Biochemist: What surface of the target does this antibody Fv cover?

Structural biologist: A mostly helical face of the UPF0102 protein AFERRI_560086 from Pseudomonadota, with neighbouring strands and loops, where hydrophobic side chains lie among charged ones. Every structure and binding effect we discuss is computed, not measured.

Biochemist: The target sequence is: MPSARQNLGQQGEDSAVALLAGHGLHPLTRNYRCRMGEIDIITLDGETLVFVEVRQRAHDRQGGAAASITWRKQKRLIRAAEYFLLHNPQHGLRPCRFDVVALDGDASANWIRDAFRVPSP

The starting Fv is: VH: QVQLVQSGAEVKKPGSSVKVSCKASGGSLEFYIVNWVRQAPGQGLEWMGGIFDLIGFTNYAQKFQGRVTITADKSTSTAYMELSSLRSEDTAVYYCARMAVFPSPHPYHFDVWGQGTTVTVSS VL: QSVLTQPPSASGTPGQRVTISCSGSSSKFERLRINWYQQLPGTAPKLLIYDNNKRASGVPDRFSGSKSGTSASLAISGLQSEDEADYYCAAWDLSRNIGVFGGGIKLTVL

Folding the sequences together gives this model.
């Protein structure tokens, strides 16, 4: 049986999946892991491939969700997403974005669409 | 504006190796695949390989597998292509070109090219 | 062996509209996004068209791209002498993560 801490993390992620599905985002995979990092939820919003970070709300209230995700974490998510795309060419031409779902401990959630972008020239 | 500046022309003997550099100025290569494309005299463009240093990904055209090595140095924004066991048919202009893969609204094309490096292989 | 096939040459006169073609096998070609590169004599290739029909920055609107079925086209209206160049169709093959070029077409402006 999973530990109580694993069950709490699983429950938070389940809530995020349900929230996203209620808005028409169809999950492709959960807990994607590769040598570049992890992505909590990979889902579709129509044609758009959405990489979702699920966060437990904590002391990160100073700005929006993008401000509470460090550059190091963003880069890790970008690396994992790019690794996913290289190994799943059926999705390679989709528009992509990164979203954040910040949970506060009940089913209440702050869903931030397009929370950050890959830097461009 | 981003520019890709390549190293100068080289004259090499058969059996030797050549290493061509490609340095980005006015921007970074971090979120791009750097590709290498060659063009023999009077011939078309031929893709050799590419590197996506951000994720440690390197891929080569089968024709060059075992003879080409593509690397990058993030600290200098420079990519390198080394071709070994040179033959006369390796005489060509070698270009670097960058490509966004992700999730750029404009992925999968070579938007900036280096000026080219002429490599001549003769005995 | 090339996925992309181009005729070796084409010609036109100033002011004319010319169309340069690129073709491939049906199923694989339909999934490709076609890019077009111009190579003026003695210079590096330059991006003209990406994603089948989108014009690169700074490219005049007399250049246009299209794709249908197993064929893609680059059209040049109001042909000018400086358009004399080699033109390559190209794509990124996502399944193999490789670049693919057509054989190129030499456009002569008479």
């Amino acid at each position: 049986m999973p530990s109580a801490r694993q069950n709490l993390g699983q429950q938070g992620e389940d809530s995020a999946v349900a929230l996203l599905a209620g808005h028409g985002l169809h999950p492709l995979t959960r807990n994607y892991r590769c040598r570049m990092g992890e992505i909590d939820i990979i889902t579709l919003d129509g044609e758009t491939l959405v990489f979702v970070e699920v966060r437990q709300r904590a002391h990160d209230r100073q700005g929006g969700a993008a401000a509470s995700i460090t550059w190091r974490k963003q880069k890790r998510l970008i690396r994992a997403a790019e690794y996913f795309l290289l190994h799943n060419p059926q999705h390679g031409l989709r528009p992509c974005r990164f979203d954040v779902v910040a949970l506060d401990g009940d089913a209440s959630a702050n869903w931030i669409r397009d929370a950050f972008r890959v830097p461009s020239p | 504006q981003v520019q890709l500046v390549q190293s100068g022309a080289e004259v090499k003997k058969p059996g030797s190796s050549v290493k061509v550099s490609c340095k980005a100025s006015g921007g970074s290569l971090e979120f791009y695949i750097v590709n290498w494309v060659r063009q023999a005299p009077g011939q078309g463009l031929e893709w050799m390989g590419g590197i996506f240093d951000l994720i440690g990904f390197t891929n080569y055209a089968q024709k060059f597998q075992g003879r080409v090595t593509i690397t990058a140095d993030k600290s200098t924004s420079t990519a390198y292509m080394e071709l070994s066991s040179l033959r006369s048919e390796d005489t060509a202009v070698y270009y670097c070109a960058r490509m966004a893969v992700f999730p750029s609204p404009h992925p999968y094309h070579f938007d900036v090219w280096g000026q080219g490096t002429t490599v001549t292989v003769s005995s | 062996q090339s996925v992309l096939t181009q005729p070796p040459s084409a010609s036109g006169t100033p002011g004319q509209r010319v169309t340069i073609s690129c073709s491939g096998s049906s199923s694989k070609f339909e999934r490709l996004r076609i890019n077009w590169y111009q190579q003026l004599p003695g210079t590096a290739p330059k991006l003209l068209i990406y994603d089948n029909n989108k014009r690169a920055s700074g490219v005049p609107d007399r250049f246009s791209g299209s794709k249908s079925g197993t064929s893609a086209s680059l059209a040049i209206s109001g042909l000018q002498s400086e358009d004399e160049a080699d033109y390559y169709c190209a794509a990124w093959d996502l399944s193999r993560n490789i670049g693919v070029f057509g054989g190129g077409i030499k456009l002569t402006v008479l």

Numbering is sequential along each chain, and we call binder residues heavy or light. What does heavy Y108->Q do?

Structural biologist: This CDR-H3 tyrosine only grazes target G92 and L93. The substitution is expected to hurt badly, and the variant has no reliable pose. Such light contact doesn't explain the loss; perhaps the ring supports its own loop.

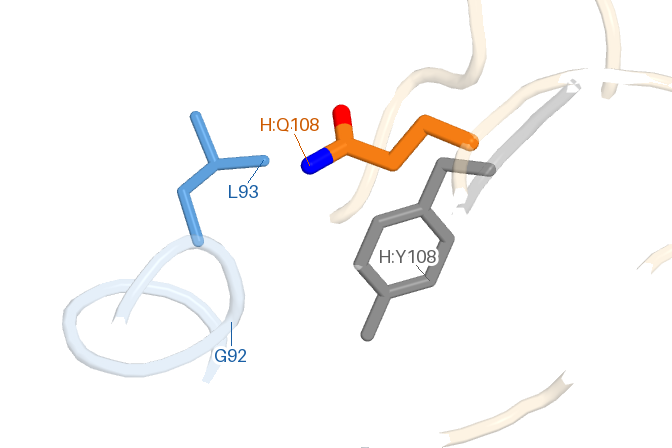
Heavy Y108->Q laid onto the earlier pose near target G92 and L93, with the old side chain gray, the new one orange and target residues blue. Here and below, any dashes link polar atoms that lie close in one sampled model; the discussion ignores those that don't recur across predictions.

Biochemist: What about heavy E30->R?

Structural biologist: The glutamate, in CDR-H1, rests against target K75 and forms a salt bridge with it. The predicted effect is strongly negative. The complex cannot be placed confidently, but arginine would plausibly turn that attraction into repulsion.

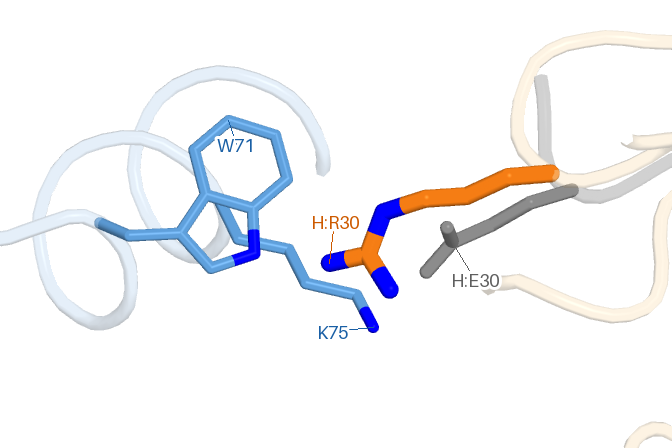
Heavy E30->R laid onto the earlier pose, with target W71 and K75.

Biochemist: And light L94->D?

Structural biologist: That CDR-L3 leucine lies against target G92 and L93. The variant is predicted to bind far more weakly, with no dependable pose. A short, charged side chain probably suits this nonpolar spot poorly.

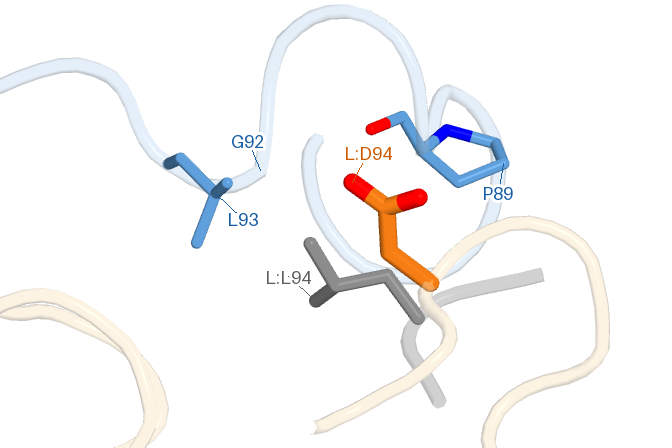
Light L94->D with target P89, G92 and L93.

Biochemist: How does light L94->Y fare?

Structural biologist: Replacing the same leucine on target G92 and L93 is expected to make little difference, so leucine stays. Tyrosine keeps both contacts, suggesting that either bulky side chain can cover them. The pose shifts, though. Heavy F31 trades target W71 and I78 for R79, heavy I33 and V101 reach target L86, and heavy E30 loses its salt bridge.

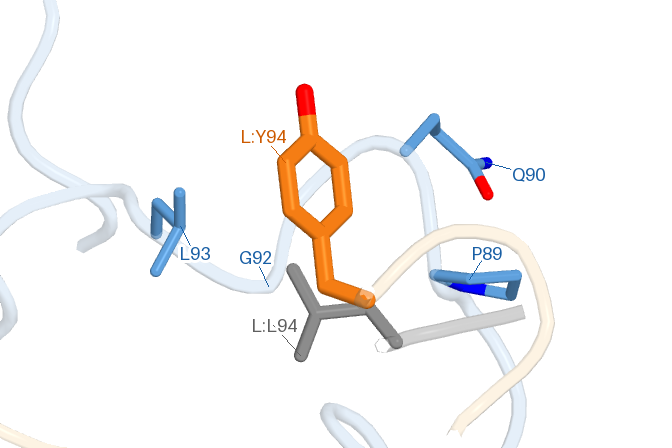
Light L94->Y with target P89, Q90, G92 and L93.

Biochemist: What happens with heavy Y108->A?

Structural biologist: This removes the ring that brushes target G92 and L93, and predicted binding is much weaker. No trustworthy pose emerges. A methyl group may be too small to replace whatever support the ring provides.

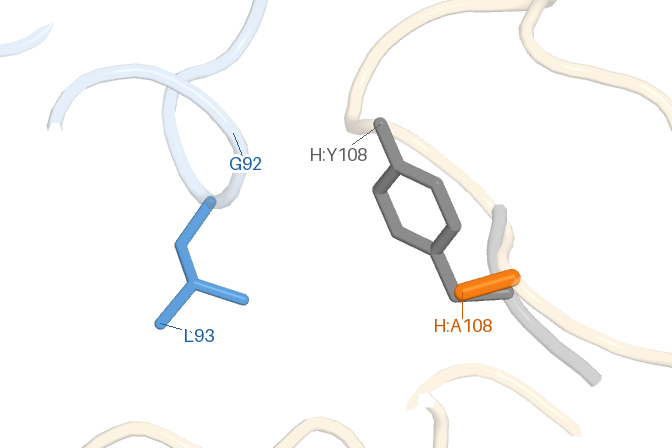
Heavy Y108->A with target G92 and L93.

Biochemist: And heavy E30->D?

Structural biologist: The partner of target K75 keeps its charge but becomes one carbon shorter. That is expected to hurt, though less than arginine. The pose is uncertain, so I can only infer that reach matters as well as charge.

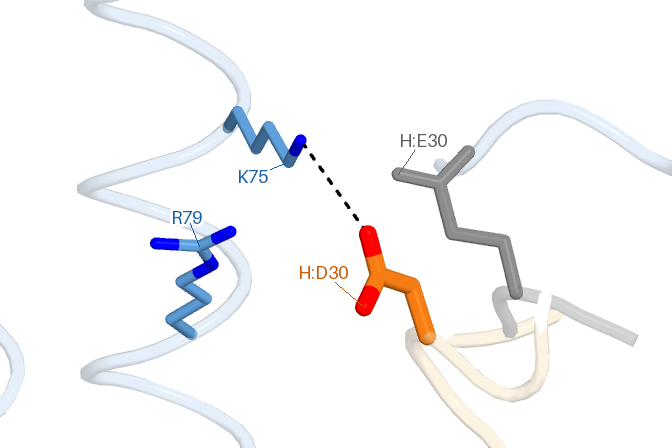
Heavy E30->D with target K75 and R79.

Biochemist: What about heavy Y108->N?

Structural biologist: Again we replace the tyrosine at the edge of target G92 and L93. The predicted effect is negative, without a reliable pose. Losing the ring may be the shared problem, although the contacts don't explain why asparagine costs less than glutamine or alanine.

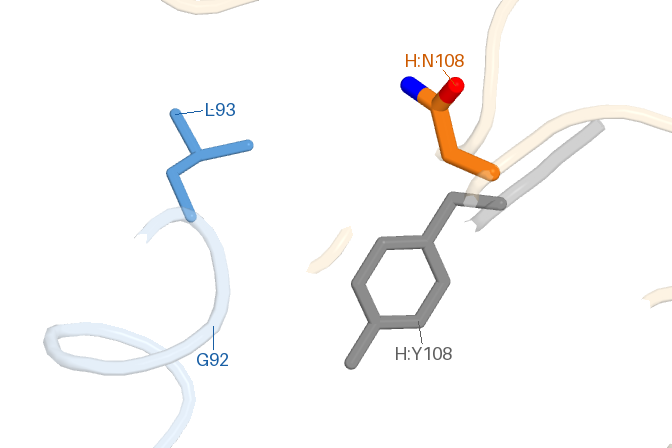
Heavy Y108->N with target G92 and L93.

Biochemist: How about light R33->Y?

Structural biologist: This CDR-L1 arginine leans on target L93. The variant is predicted to bind more weakly, and its placement is unresolved. A rigid ring may fit less easily there than a long, flexible, positive side chain.

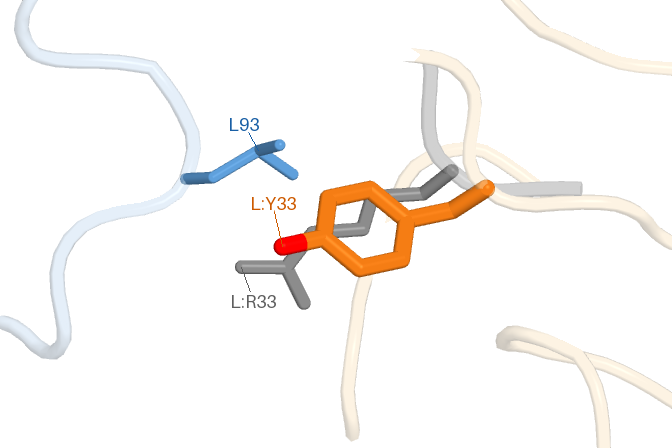
Light R33->Y with target L93.

Biochemist: What does heavy E30->Y do?

Structural biologist: It replaces the glutamate paired with target K75, and is expected to hurt. There is no firm pose to inspect, but a neutral tyrosine cannot make that salt bridge, which likely contributes. The starting Fv remains the working design.

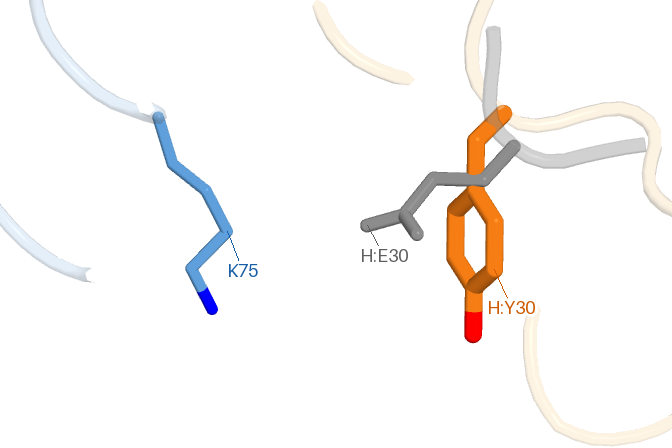
Heavy E30->Y with target K75.

Biochemist: And heavy F102->L?

Structural biologist: This CDR-H3 phenylalanine sits against target F51, A81, E82, L85 and F98, a largely hydrophobic patch. The variant is predicted to bind more tightly and becomes the working design. Leucine keeps target E82, L85 and F98, and exchanges F51 and A81 for C96 and V118. Heavy V101 now meets target L85 and L86, while heavy L54 loses a backbone hydrogen bond to target R79. The smaller side chain may let this version of the loop settle more comfortably.

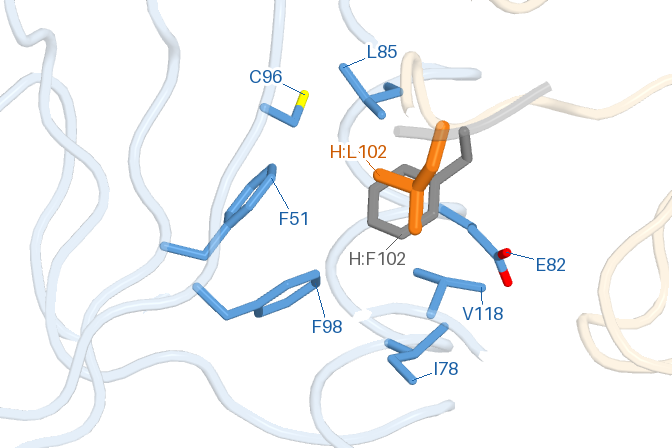
Heavy F102->L with target F51, I78, E82, L85, C96, F98 and V118.

Biochemist: What about light K28->I?

Structural biologist: That CDR-L1 lysine has no lasting contact with the target. The predicted effect is neutral, so the substitution is not kept. Isoleucine makes no steady contact either, which probably explains the indifference, although heavy Y32 loses touch with target P121.

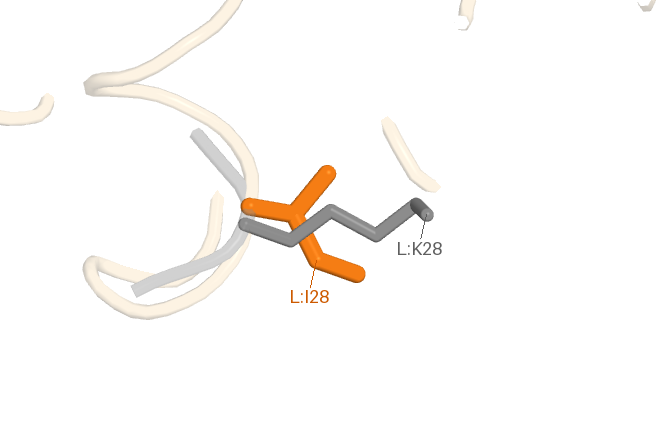
Light K28->I, with no target residue close enough to draw.

Biochemist: How does heavy P103->L fare?

Structural biologist: In the working design, this CDR-H3 proline touches target P95 and C96. The substitution is expected to help greatly, and it is carried forward. Leucine contacts target V118 and S120 instead. Heavy L102 gains a backbone hydrogen bond to target E82, and heavy L54 recovers its bond to target R79. Proline restricts the backbone and lacks an amide hydrogen, so replacing it probably lets the loop rearrange for hydrogen bonding while offering a larger hydrophobic side chain.

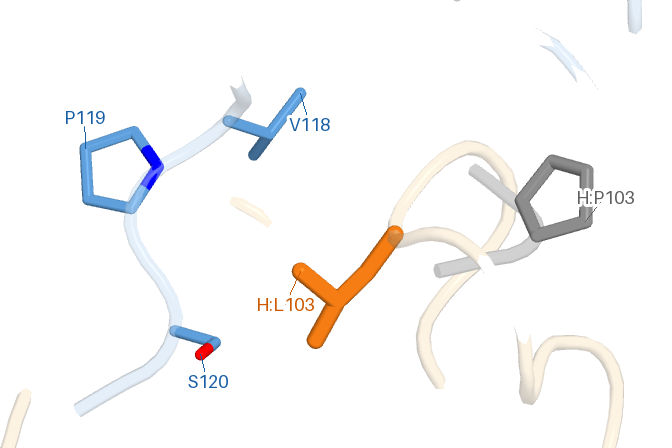
Heavy P103->L with target V118, P119 and S120, the earlier binder laid onto the variant's pose.

Biochemist: What happens with heavy G56->D?

Structural biologist: This CDR-H2 glycine makes a backbone hydrogen bond to target R35. The predicted effect is positive, and aspartate joins the working design. It keeps that bond and adds a salt bridge with target R79, the likely source of the gain. CDR-H3 also adjusts: heavy V101 moves from target L85 to E82, heavy L102 trades packing against target E82 and C96 for L86, and heavy L103 reaches target F51.

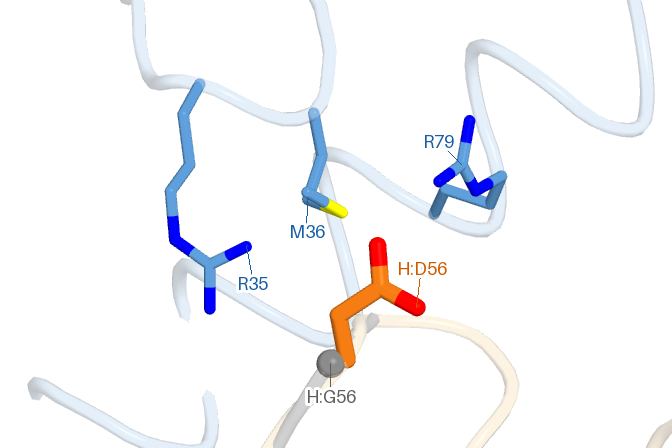
Heavy G56->D with target R35, M36 and R79.

Biochemist: And light R33->K?

Structural biologist: The arginine still rests on target L93. Predicted binding is about the same, so arginine stays. Lysine makes the same contact, presumably because it offers a similar flexible hydrocarbon stem with a positive tip.

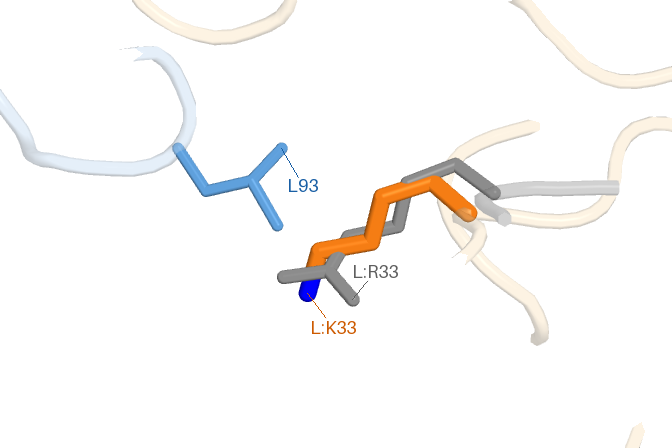
Light R33->K with target L93.

Biochemist: What about heavy L102->F?

Structural biologist: The leucine now lies against target L85 and L86, with its backbone bonded to target E82. Restoring phenylalanine is expected to change little, and leucine is retained. The ring preserves all those contacts. Leucine's earlier advantage seems to have depended on context: with heavy L103 now reaching into the hydrophobic patch, this position may accept either shape.

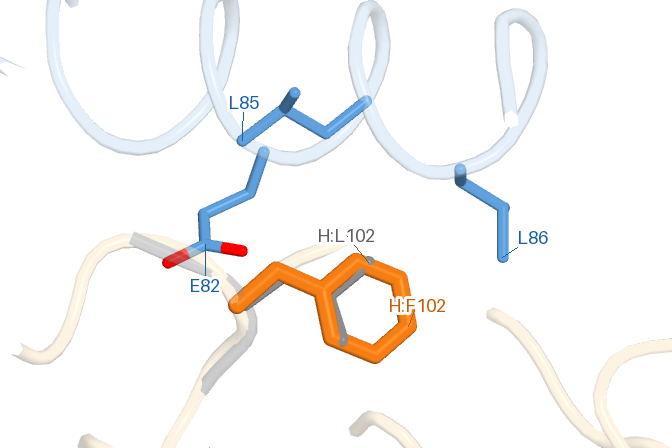
Heavy L102->F with target E82, L85 and L86.

Biochemist: Which design comes out best overall?

Structural biologist: Heavy G56->D + F102->L + P103->L, with the light chain unchanged. It is predicted to bind far more tightly than the start, in a confidently modelled pose.

Its sequence is: VH: QVQLVQSGAEVKKPGSSVKVSCKASGGSLEFYIVNWVRQAPGQGLEWMGGIFDLIDFTNYAQKFQGRVTITADKSTSTAYMELSSLRSEDTAVYYCARMAVLLSPHPYHFDVWGQGTTVTVSS VL: QSVLTQPPSASGTPGQRVTISCSGSSSKFERLRINWYQQLPGTAPKLLIYDNNKRASGVPDRFSGSKSGTSASLAISGLQSEDEADYYCAAWDLSRNIGVFGGGIKLTVL

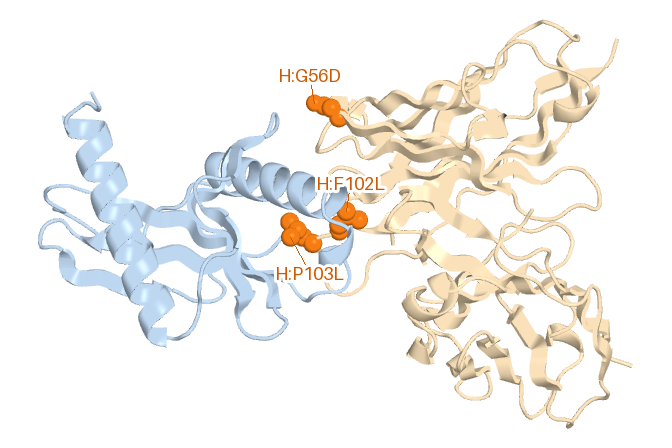
The whole final complex, with the target pale blue, the binder pale orange and side chains that differ from the start as orange spheres.

Biochemist: So what does this target want from a binder?

Structural biologist: The predictions favor a hydrophobic CDR-H3 tip whose backbone can hydrogen bond to target E82. Heavy 103 prefers leucine to proline, and in the final model it nestles among target F51, I78, A81, L85, C96, F98 and V118. Beside it, heavy 102 can be leucine or phenylalanine. Heavy F31 and I55 add further packing, though no variant tests them.

They also favor acids facing the target's basic residues: glutamate at heavy 30 for target K75, and aspartate at heavy 56 for target R79. Around target G92 and L93, they favor leucine or tyrosine at light 94, arginine or lysine at light 33, and tyrosine at heavy 108, which in the final model touches both and hydrogen bonds to the target G92 backbone.

By these predictions, avoid shortening, neutralizing or reversing the acid at heavy 30, replacing the heavy 108 ring with something smaller, and placing aspartate at light 94 or tyrosine at light 33.